# Side-chain replacements in a minibinder against a DUF3168 protein

The site on this DUF3168 domain-containing protein from Alphaproteobacteria posed a mixed chemical problem: exposed aromatic and aliphatic side chains lay beside acidic residues and a loop with open backbone groups. A 91-residue helical minibinder had to cover the nonpolar surface while accommodating its polar borders. All structures and binding effects described here were computed, and none was measured.

Target sequence: MDDYLAVEPLIISRLREQIPNTTIKSTWGAPKILENPDLAPAVLVFLEEDKPNQENGTSQKVEQIWLCLVVVSDAQNEAGPLISQVIKAMNFWQPPGETFTCFKRVKSNFSPDYSPNGVYYFPLAFSTSFIFEV

Starting binder sequence: SRRRRRERRFRRFLLRILLAVIAGMATGSPDEAVRRYLEENGDSLTPLEREFAEEVVEAAEEHKDDINALQASFRELAREFLERAEEAERQ

In silico complex, binder last:
């Protein structure tokens, strides 16, 4: 696989399948969607961090940490259920094929917060790995 | 602990800057969106937070027409500054 971000469409498909009636989008590919807080509830997906590990010959194991950012306008009633749905969809999920390891929840580099427009954001991070060939 | 509280503060700040960048991409000016955040909040920022936001402005200016490059620059900056925040707490 020559696409360093090949797992992203798999994540989006998984989330759309498992979480009906919620907008699932790549954050960096759909900036206009974030202008409109009326699109909450949503889950936004982007690569939080990549960690190339020690090389082994001509290959390198790469860990990628993917952020599933939960976005809700009614935190009291909507956040808990949506957070739970994302964790259930992603944690211990094996992507199709043999390229990516099973996703596991990890600590995000981000912490939850309210944006200036009053929308609540909750970061959920999940790790997968693959072998990158030189 | 005091270290954990300071780490959470920086991690909230990271999210706030990420959201400013993303909102700015929706309006075509991610550099201006982060600059506006700095203007509105600058007096309350730590030196490390201010430095991070300024580096993000520079990356957004440099990569205005290249979303992938901006995304990569943000990840590298966030990683570097989170490490610096953690290292500063050890000292």
């Amino acid at each position: 696989m020559d696409d360093y971000l090949a797992v992203e469409p798999l994540i989006i498909s998984r989330l759309r399948e498992q979480i009906p009636n919620t907008t699932i989008k790549s954050t960096w590919g759909a900036p206009k969607i974030l202008e409109n807080p009326d699109l909450a509830p949503a889950v936004l997906v982007f690569l939080e961090e990549d960690k190339p590990n020690q090389e082994n010959g001509t290959s390198q194991k790469v860990e990628q940490i993917w952020l599933c950012l939960v976005v809700v306008s009614d935190a009291q009633n909507e956040a808990g259920p949506l957070i739970s749905q994302v964790i259930k969809a992603m944690n211990f999920w094996q992507p199709p094929g043999e390229t990516f390891t099973c996703f596991k929840r990890v600590k995000s580099n981000f912490s939850p917060d309210y944006s200036p427009n009053g929308v609540y954001y909750f970061p959920l991070a999940f790790s997968t790995s693959f072998i990158f060939e030189v | 602990s005091r270290r954990r509280r300071r780490e959470r503060r920086f991690r909230r700040f990271l999210l706030r800057i990420l959201l400013a960048v993303i909102a700015g991409m929706a309006t075509g000016s991610p550099d201006e969106a982060v600059r506006r955040y700095l203007e509105e909040n600058g007096d309350s920022l730590t030196p490390l937070e201010r430095e991070f936001a300024e580096e993000v402005v520079e990356a957004a200016e440099e990569h205005k027409d290249d979303i992938n490059a901006l995304q990569a620059s943000f990840r590298e900056l966030a990683r570097e500054f989170l490490e610096r925040a953690e290292e500063a707490e050890r000292q």

Binder helix 1 ran across target Trp28, Leu69, Phe110 and Tyr121, while helix 4 reached from Trp28 past the acidic Glu48–Asp50 stretch to Asn109. Each mutant was made from, and compared with, the working design, meaning the best binder up to that point.

## 1. Binder positions 79 and 82

The mutant bearing p.Arg79Ile and p.Leu82Arg was predicted to underperform the working design and was dropped. On helix 4, Ile79 packed against target Glu49, which the arginine had only grazed. Arg82 kept the leucine's contact with target Asn109 and added a hydrogen bond. These apparent gains did not explain the decline.

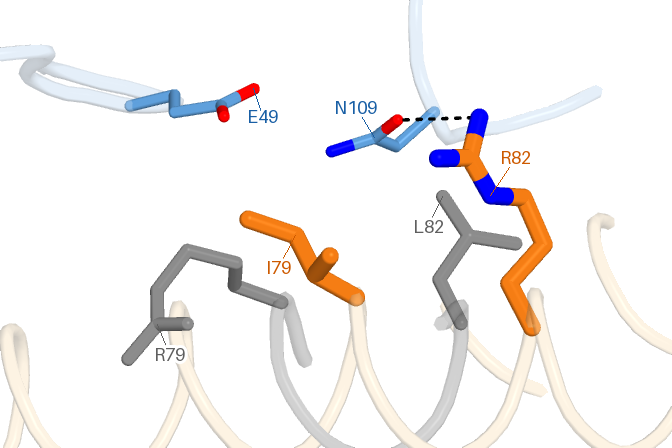
Replacements p.Arg79Ile and p.Leu82Arg near target Glu49 and Asn109, with old side chains gray, new ones orange and target residues blue. Throughout, dashed lines are the polar contacts of just the one model drawn; the text follows the consensus of the predictions, so the two can differ.

## 2. Binder positions 25 and 27

With p.Met25Ala and p.Thr27Glu, predicted binding was about as strong as before, so the working design stayed. Shortening Met25 on helix 1 removed its packing against target Trp28 and Pro31, and Glu27 brought a like charge near target Glu35. The tolerance of both suggested a forgiving end of the helix.

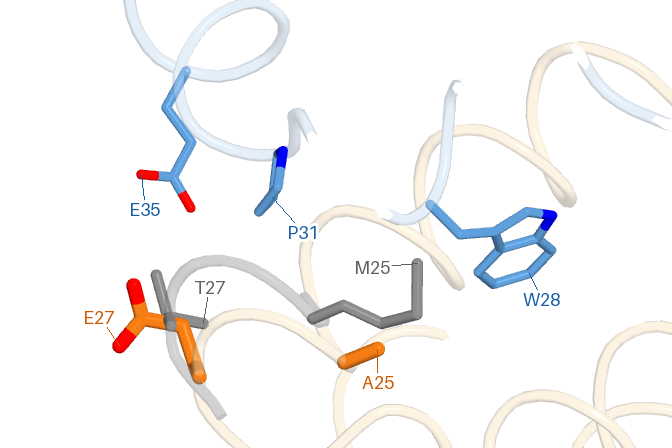
Replacements p.Met25Ala and p.Thr27Glu with target Trp28, Pro31 and Glu35.

## 3. Binder positions 16 and 79

The modelled interface for p.Arg16Ala with p.Arg79Trp was far worse, and the pair was discarded. No reliable binding pose emerged. Arg16 had formed a salt bridge with target Asp113, which alanine cannot do, but the bulky tryptophan near target Glu49 may also have contributed.

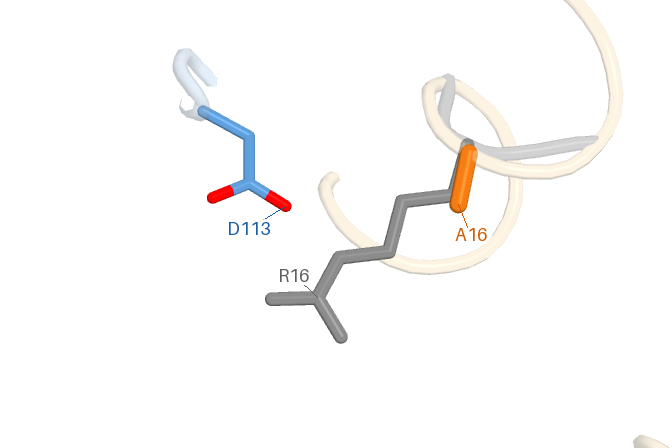
Replacement p.Arg16Ala near target Asp113, laid onto the earlier design's pose.

## 4. Binder positions 11 and 21

Given p.Arg11His and p.Val21His, the binder was expected to engage the target far less readily and was set aside. Its placement became uncertain. Arg11 had hydrogen-bonded to the backbone of target Ser108 and Asn109, and Val21 had rested on target Trp28. Either the shorter reach at 11 or the added polarity at 21 could have mattered.

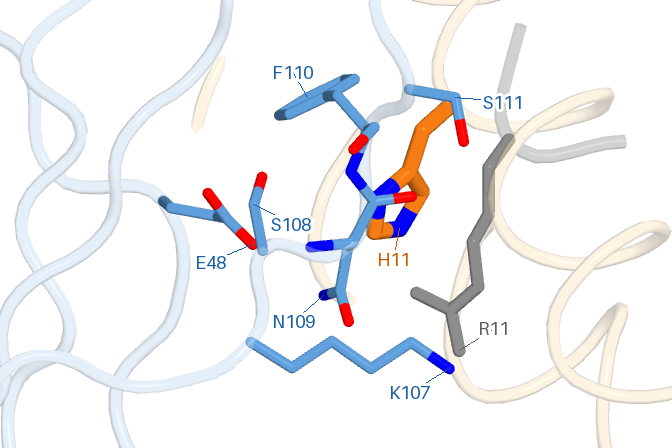
Replacement p.Arg11His beside the target's Lys107–Ser111 loop, laid onto the earlier design's pose.

## 5. Binder position 11

With p.Arg11His alone, the predicted complex seemed far more loosely bound, and the arginine stayed. His11 still touched target Asn109 and Phe110, but the hydrogen bonds to the loop backbone and the packing on Ser111 disappeared. Those interactions apparently outweighed any repulsion between the arginine and target Lys107.

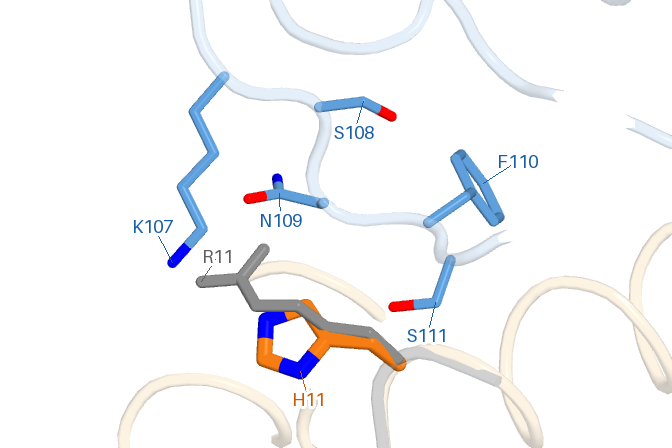
Replacement p.Arg11His with target residues Lys107 to Ser111.

## 6. Binder positions 67 and 82

The mutant bearing p.Ile67Gln and p.Leu82Ile outperformed the working design in prediction and replaced it. Gln67 only brushed target Trp28, where isoleucine had packed, while Ile82 stayed against target Asn109.

Elsewhere, binder Glu7 gained a salt bridge to target Lys107, Leu14 reached target Asn109 and Gln71 hydrogen-bonded to target Trp28, although Arg11 lost its bond to target Ser108. The benefit may have come from this resettling, and neither replacement could be credited alone.

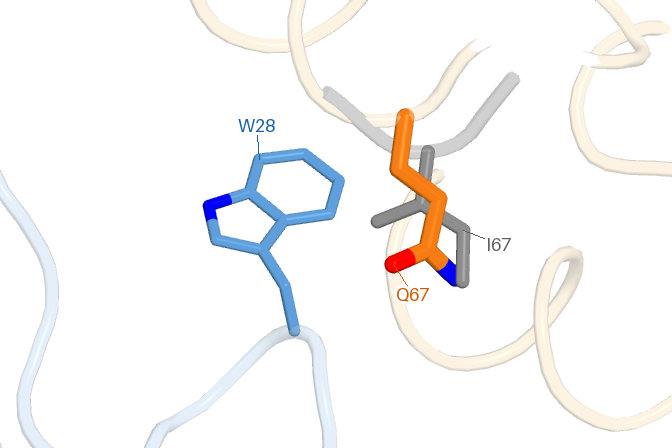
Replacement p.Ile67Gln beside target Trp28.

## 7. Binder positions 57 and 71

The p.Val57Ala and p.Gln71Tyr mutant was predicted to bind more strongly and became the working design. Position 57, on helix 3, had no stable target contact in either form. Tyr71 traded the glutamine's hydrogen bond for broader packing on target Thr27, Trp28 and Phe46. An aromatic ring plausibly suited this largely nonpolar patch, although its effect was not isolated.

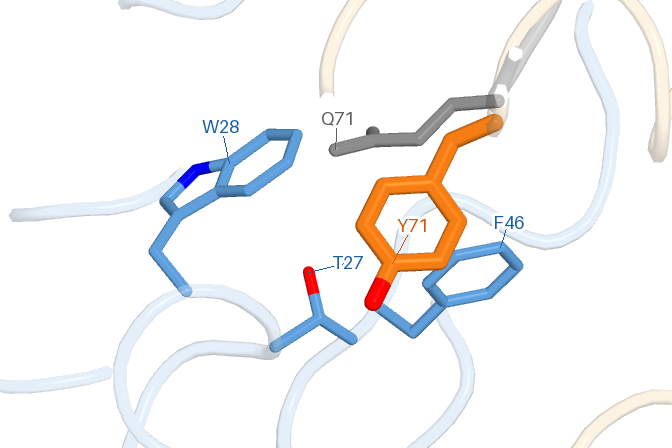
Replacement p.Gln71Tyr with target Thr27, Trp28 and Phe46.

## 8. Binder position 75

The computed interface for p.Arg75Trp was far poorer, and the replacement was rejected. Arg75 had lain against target Leu47 and Glu48, whereas the mutant found no dependable pose. A rigid, neutral ring probably suited this acidic strand less well than a long, flexible cation.

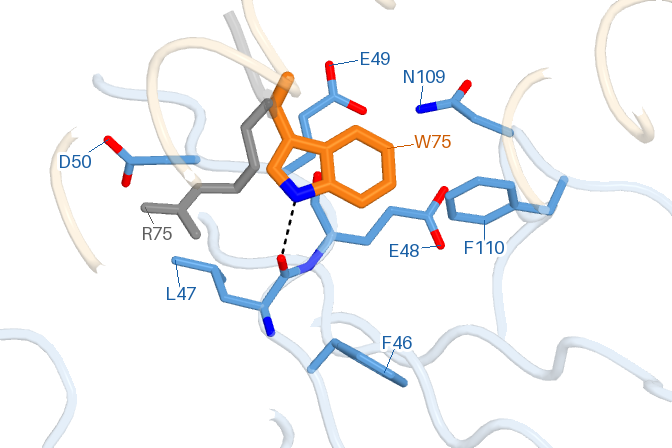
Replacement p.Arg75Trp with target Phe46 to Asp50, Asn109 and Phe110.

## 9. Binder position 22

Carrying p.Ile22Val, the binder was expected to engage the target more readily, and this became the working design. Valine preserved the contacts with target Ala30, Pro31 and Leu34 and also reached Phe46. Removing one carbon may have let helix 1 settle closer into this nonpolar recess.

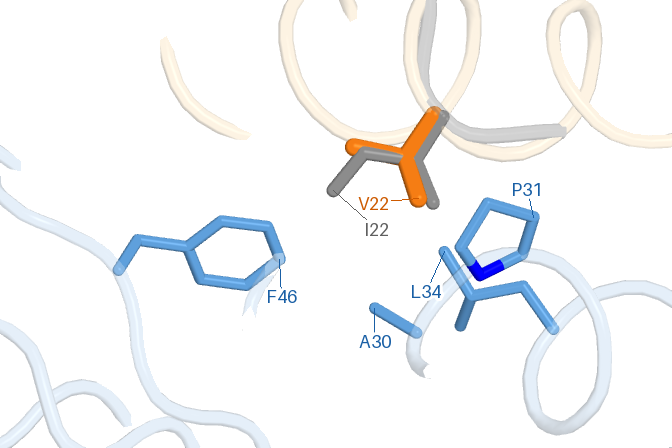
Replacement p.Ile22Val among target Ala30, Pro31, Leu34 and Phe46.

## 10. Binder positions 19 and 82

With p.Leu19Trp and p.Ile82Gln, the modelled complex seemed much looser, and neither was kept. The binder could not be placed with confidence. Leu19 had packed on target Leu34 and Tyr121, and Ile82 on target Asn109. Crowding at 19, lost nonpolar packing at 82, or both may have been responsible.

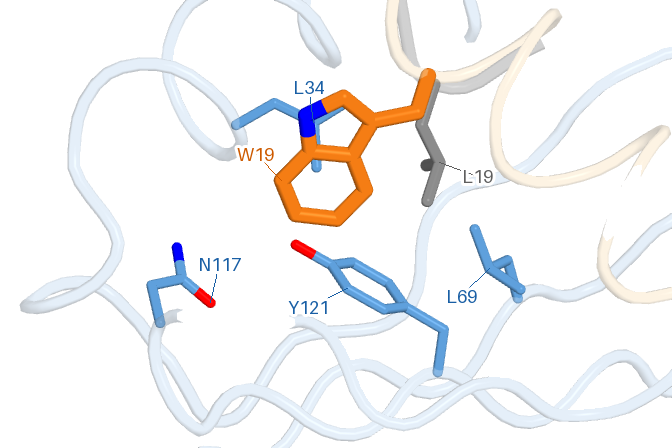
Replacement p.Leu19Trp near target Leu34, Leu69 and Tyr121, laid onto the earlier design's pose.

## 11. Binder positions 14 and 67

The mutant bearing p.Leu14Tyr and p.Gln67Tyr fell far short of the working design in prediction and was dropped. It had no well-defined pose. Leu14 had sat on target Asn109 and Phe110, and Gln67 on target Trp28. Either site might have lacked room for a tyrosine.

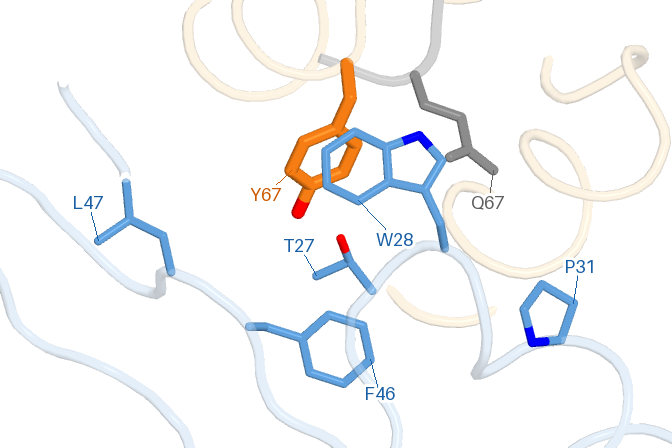
Replacement p.Gln67Tyr near target Thr27, Trp28, Pro31 and Phe46.

## 12. Binder positions 12 and 75

The p.Arg12Ser and p.Arg75Lys mutant was predicted to bind far less strongly and was discarded. Ser12 exchanged packing on target Asp113 for a hydrogen bond to the Pro112 backbone. Lys75 kept the arginine's salt bridge to target Asp50 but not its packing on Leu47 and Glu48.

Binder Val22 and Met25 also slipped off target Pro31, and new contacts from Met25 and Tyr71 did not compensate. Retaining the charge at 75 was not enough in this combination.

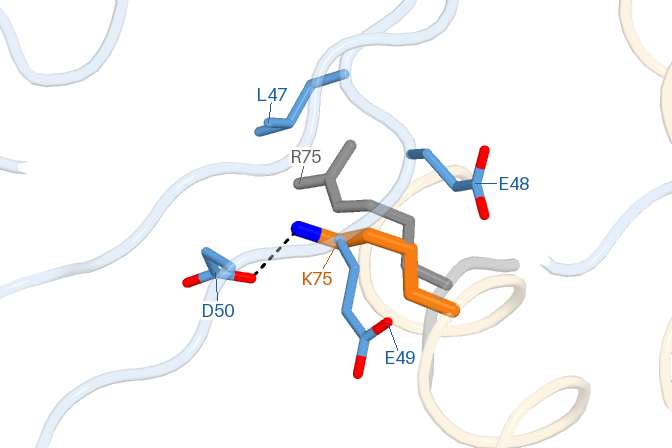
Replacement p.Arg75Lys along target Leu47 to Asp50.

## 13. Binder positions 12 and 22

For p.Arg12Tyr with p.Val22Trp, the computed interface was much worse, and the working design stood. The binder adopted a different pose: Tyr12 left target Asp113 for a patch including Leu34 and Tyr121, and Trp22 moved to one including Leu5, Phe46 and Trp66. Tryptophan may have been too large for the recess that held valine, though Tyr12 could also have driven the shift.

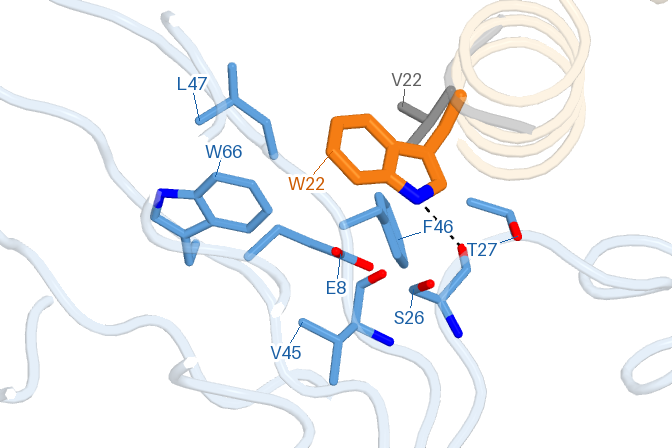
Replacement p.Val22Trp near target Thr27, Phe46, Leu47 and Trp66, with the old binder laid onto the new pose.

## 14. Binder position 19

With p.Leu19Phe, the binder was expected to engage the target far less readily, so leucine was retained. No convincing pose was found. As with the earlier tryptophan, the space by target Leu34 and Tyr121 appeared ill suited to a broad, flat ring, despite its hydrophobicity.

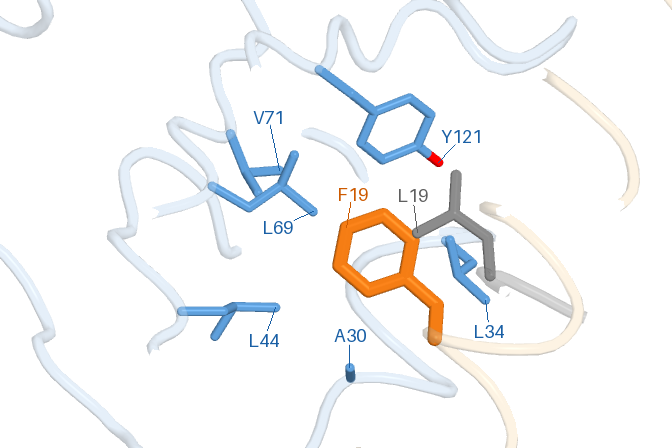
Replacement p.Leu19Phe among target Leu34, Leu44, Leu69 and Tyr121.

## 15. Binder positions 12 and 16

With p.Arg12Lys and p.Arg16Phe, the predicted complex seemed far less tightly bound, and both were rejected. The pose was unresolved. Both arginines had touched target Asp113, and phenylalanine could not reproduce the salt bridge from 16. This echoed the alanine mutant, but again a second replacement clouded the cause.

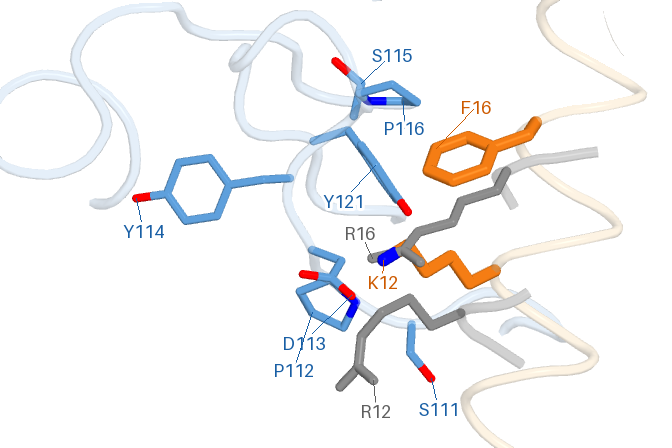
Replacements p.Arg12Lys and p.Arg16Phe beside target Ser111 to Pro116 and Tyr121.

## 16. Binder positions 14 and 68

The mutant bearing p.Leu14Val and p.Asn68Gln was predicted to perform far worse and was not adopted. The shorter Val14 kept target Phe110 but lost Asn109, while Gln68 gave up target Trp28 and merely skimmed Leu5. Binder Glu7 and Met25 also parted from target Lys107 and Pro31, respectively, suggesting loosening at both ends of the interface.

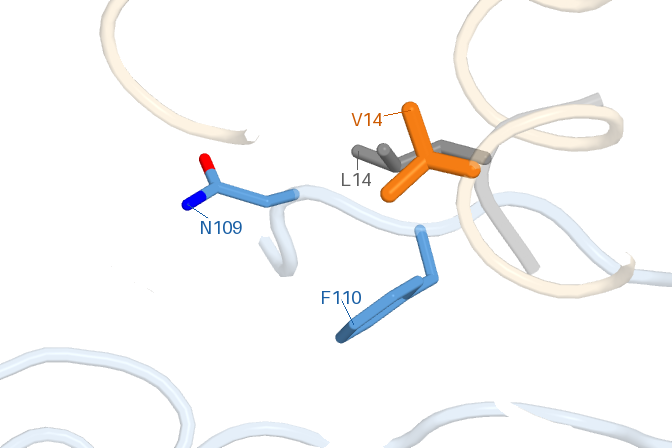
Replacement p.Leu14Val with target Asn109 and Phe110.

## 17. Binder position 7

The p.Glu7Asp mutant was predicted to bind far more weakly, and glutamate stayed. The salt bridge to target Lys107 survived, while distant binder Met25 lost target Pro31. The shorter acid might have pulled helix 1 out of position, but the contacts did not account for so large an effect.

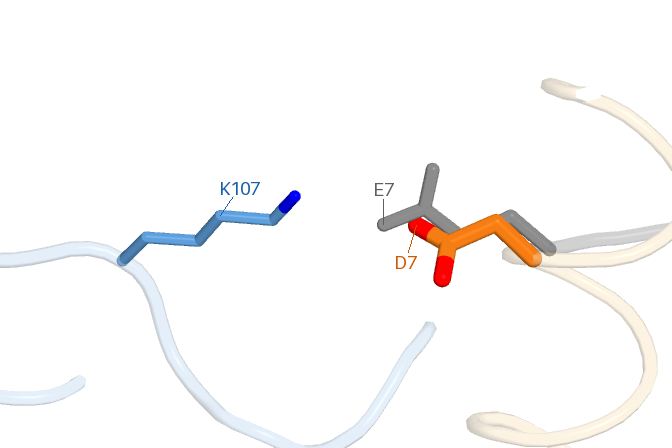
Replacement p.Glu7Asp with target Lys107.

## 18. Binder positions 8 and 11

The modelled interface for p.Arg8Ala with p.Arg11Tyr was far inferior, and the pair was dropped. No trustworthy pose resulted. Arg8 had hardly reached target Ser111, whereas Arg11 had gripped the target's Asn109–Ser111 segment. Given the histidine result, losing Arg11 was the likelier cause.

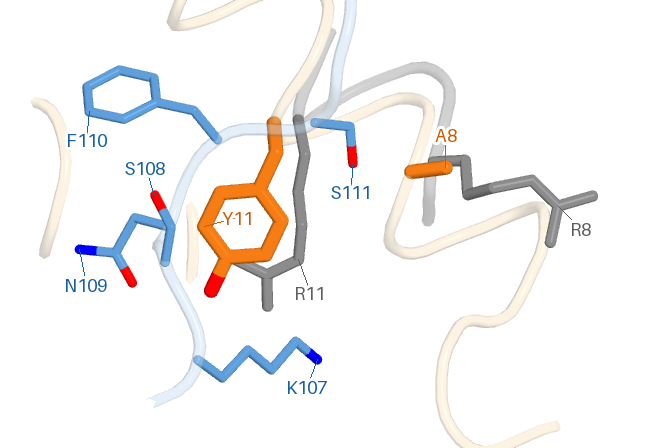
Replacements p.Arg8Ala and p.Arg11Tyr beside target Lys107 to Ser111, laid onto the earlier design's pose.

## 19. Binder position 15

Given p.Leu15Arg, the binder was expected to engage the target much less readily, and leucine was kept. Leu15 had packed on target Leu69 and Phe110, and the mutant had no reliable placement. Burying a charge against these nonpolar side chains was probably costly.

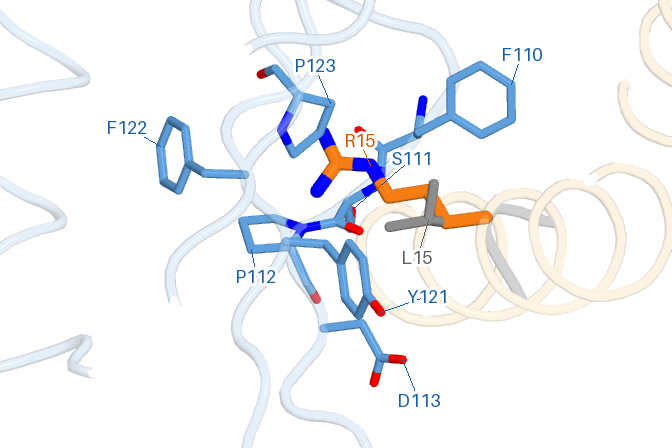
Replacement p.Leu15Arg near target Phe110, Asp113 and Tyr121, laid onto the earlier design's pose.

## The resulting design

The best design was mutant 9, which carried p.Ile22Val, p.Val57Ala, p.Ile67Gln, p.Gln71Tyr and p.Leu82Ile. It was predicted to bind far better than the starting binder, with a confidently modelled interface.

Final binder sequence: SRRRRRERRFRRFLLRILLAVVAGMATGSPDEAVRRYLEENGDSLTPLEREFAEEVAEAAEEHKDDQNALYASFRELAREFIERAEEAERQ

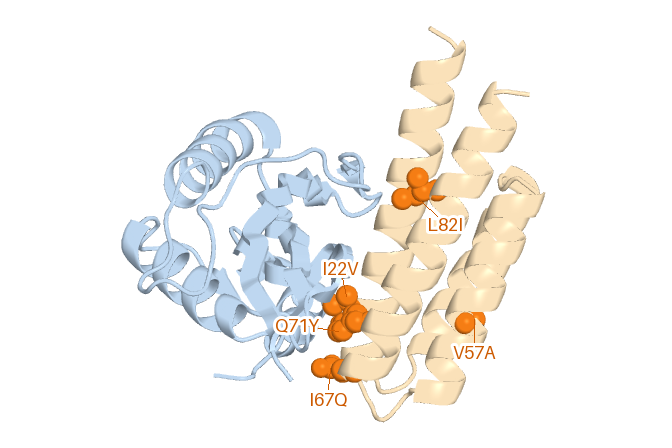
The final complex, with the target pale blue, the binder pale orange and side chains that differ from the start as orange spheres.

## What the predictions favored at this site

The predictions favored a closely fitted aliphatic core on helix 1: Leu14 and Leu15 on target Phe110, Leu19 on target Leu34 and Tyr121, and the smaller Val22 by target Pro31 and Phe46. Long charged side chains bordered it, with binder Arg11 bonded to the target's loop backbone, Glu7 paired with target Lys107, and Arg12 and Arg16 at target Asp113. On helix 4, Arg75 suited the target's acidic strand. Tyr71 by target Thr27, Gln67 by Trp28 and Ile82 by Asn109 were favored too, though only in paired replacements.

The clearest things to avoid were an aromatic ring at binder position 19 or 75, a positive charge at 15, and a shorter side chain at 7 or 11. Mutants with bulky rings at 14 or 22 also fared badly, but each carried a second replacement. Overall, the predictions favored matching each side chain's size and reach to its site over adding bulk or merely conserving charge.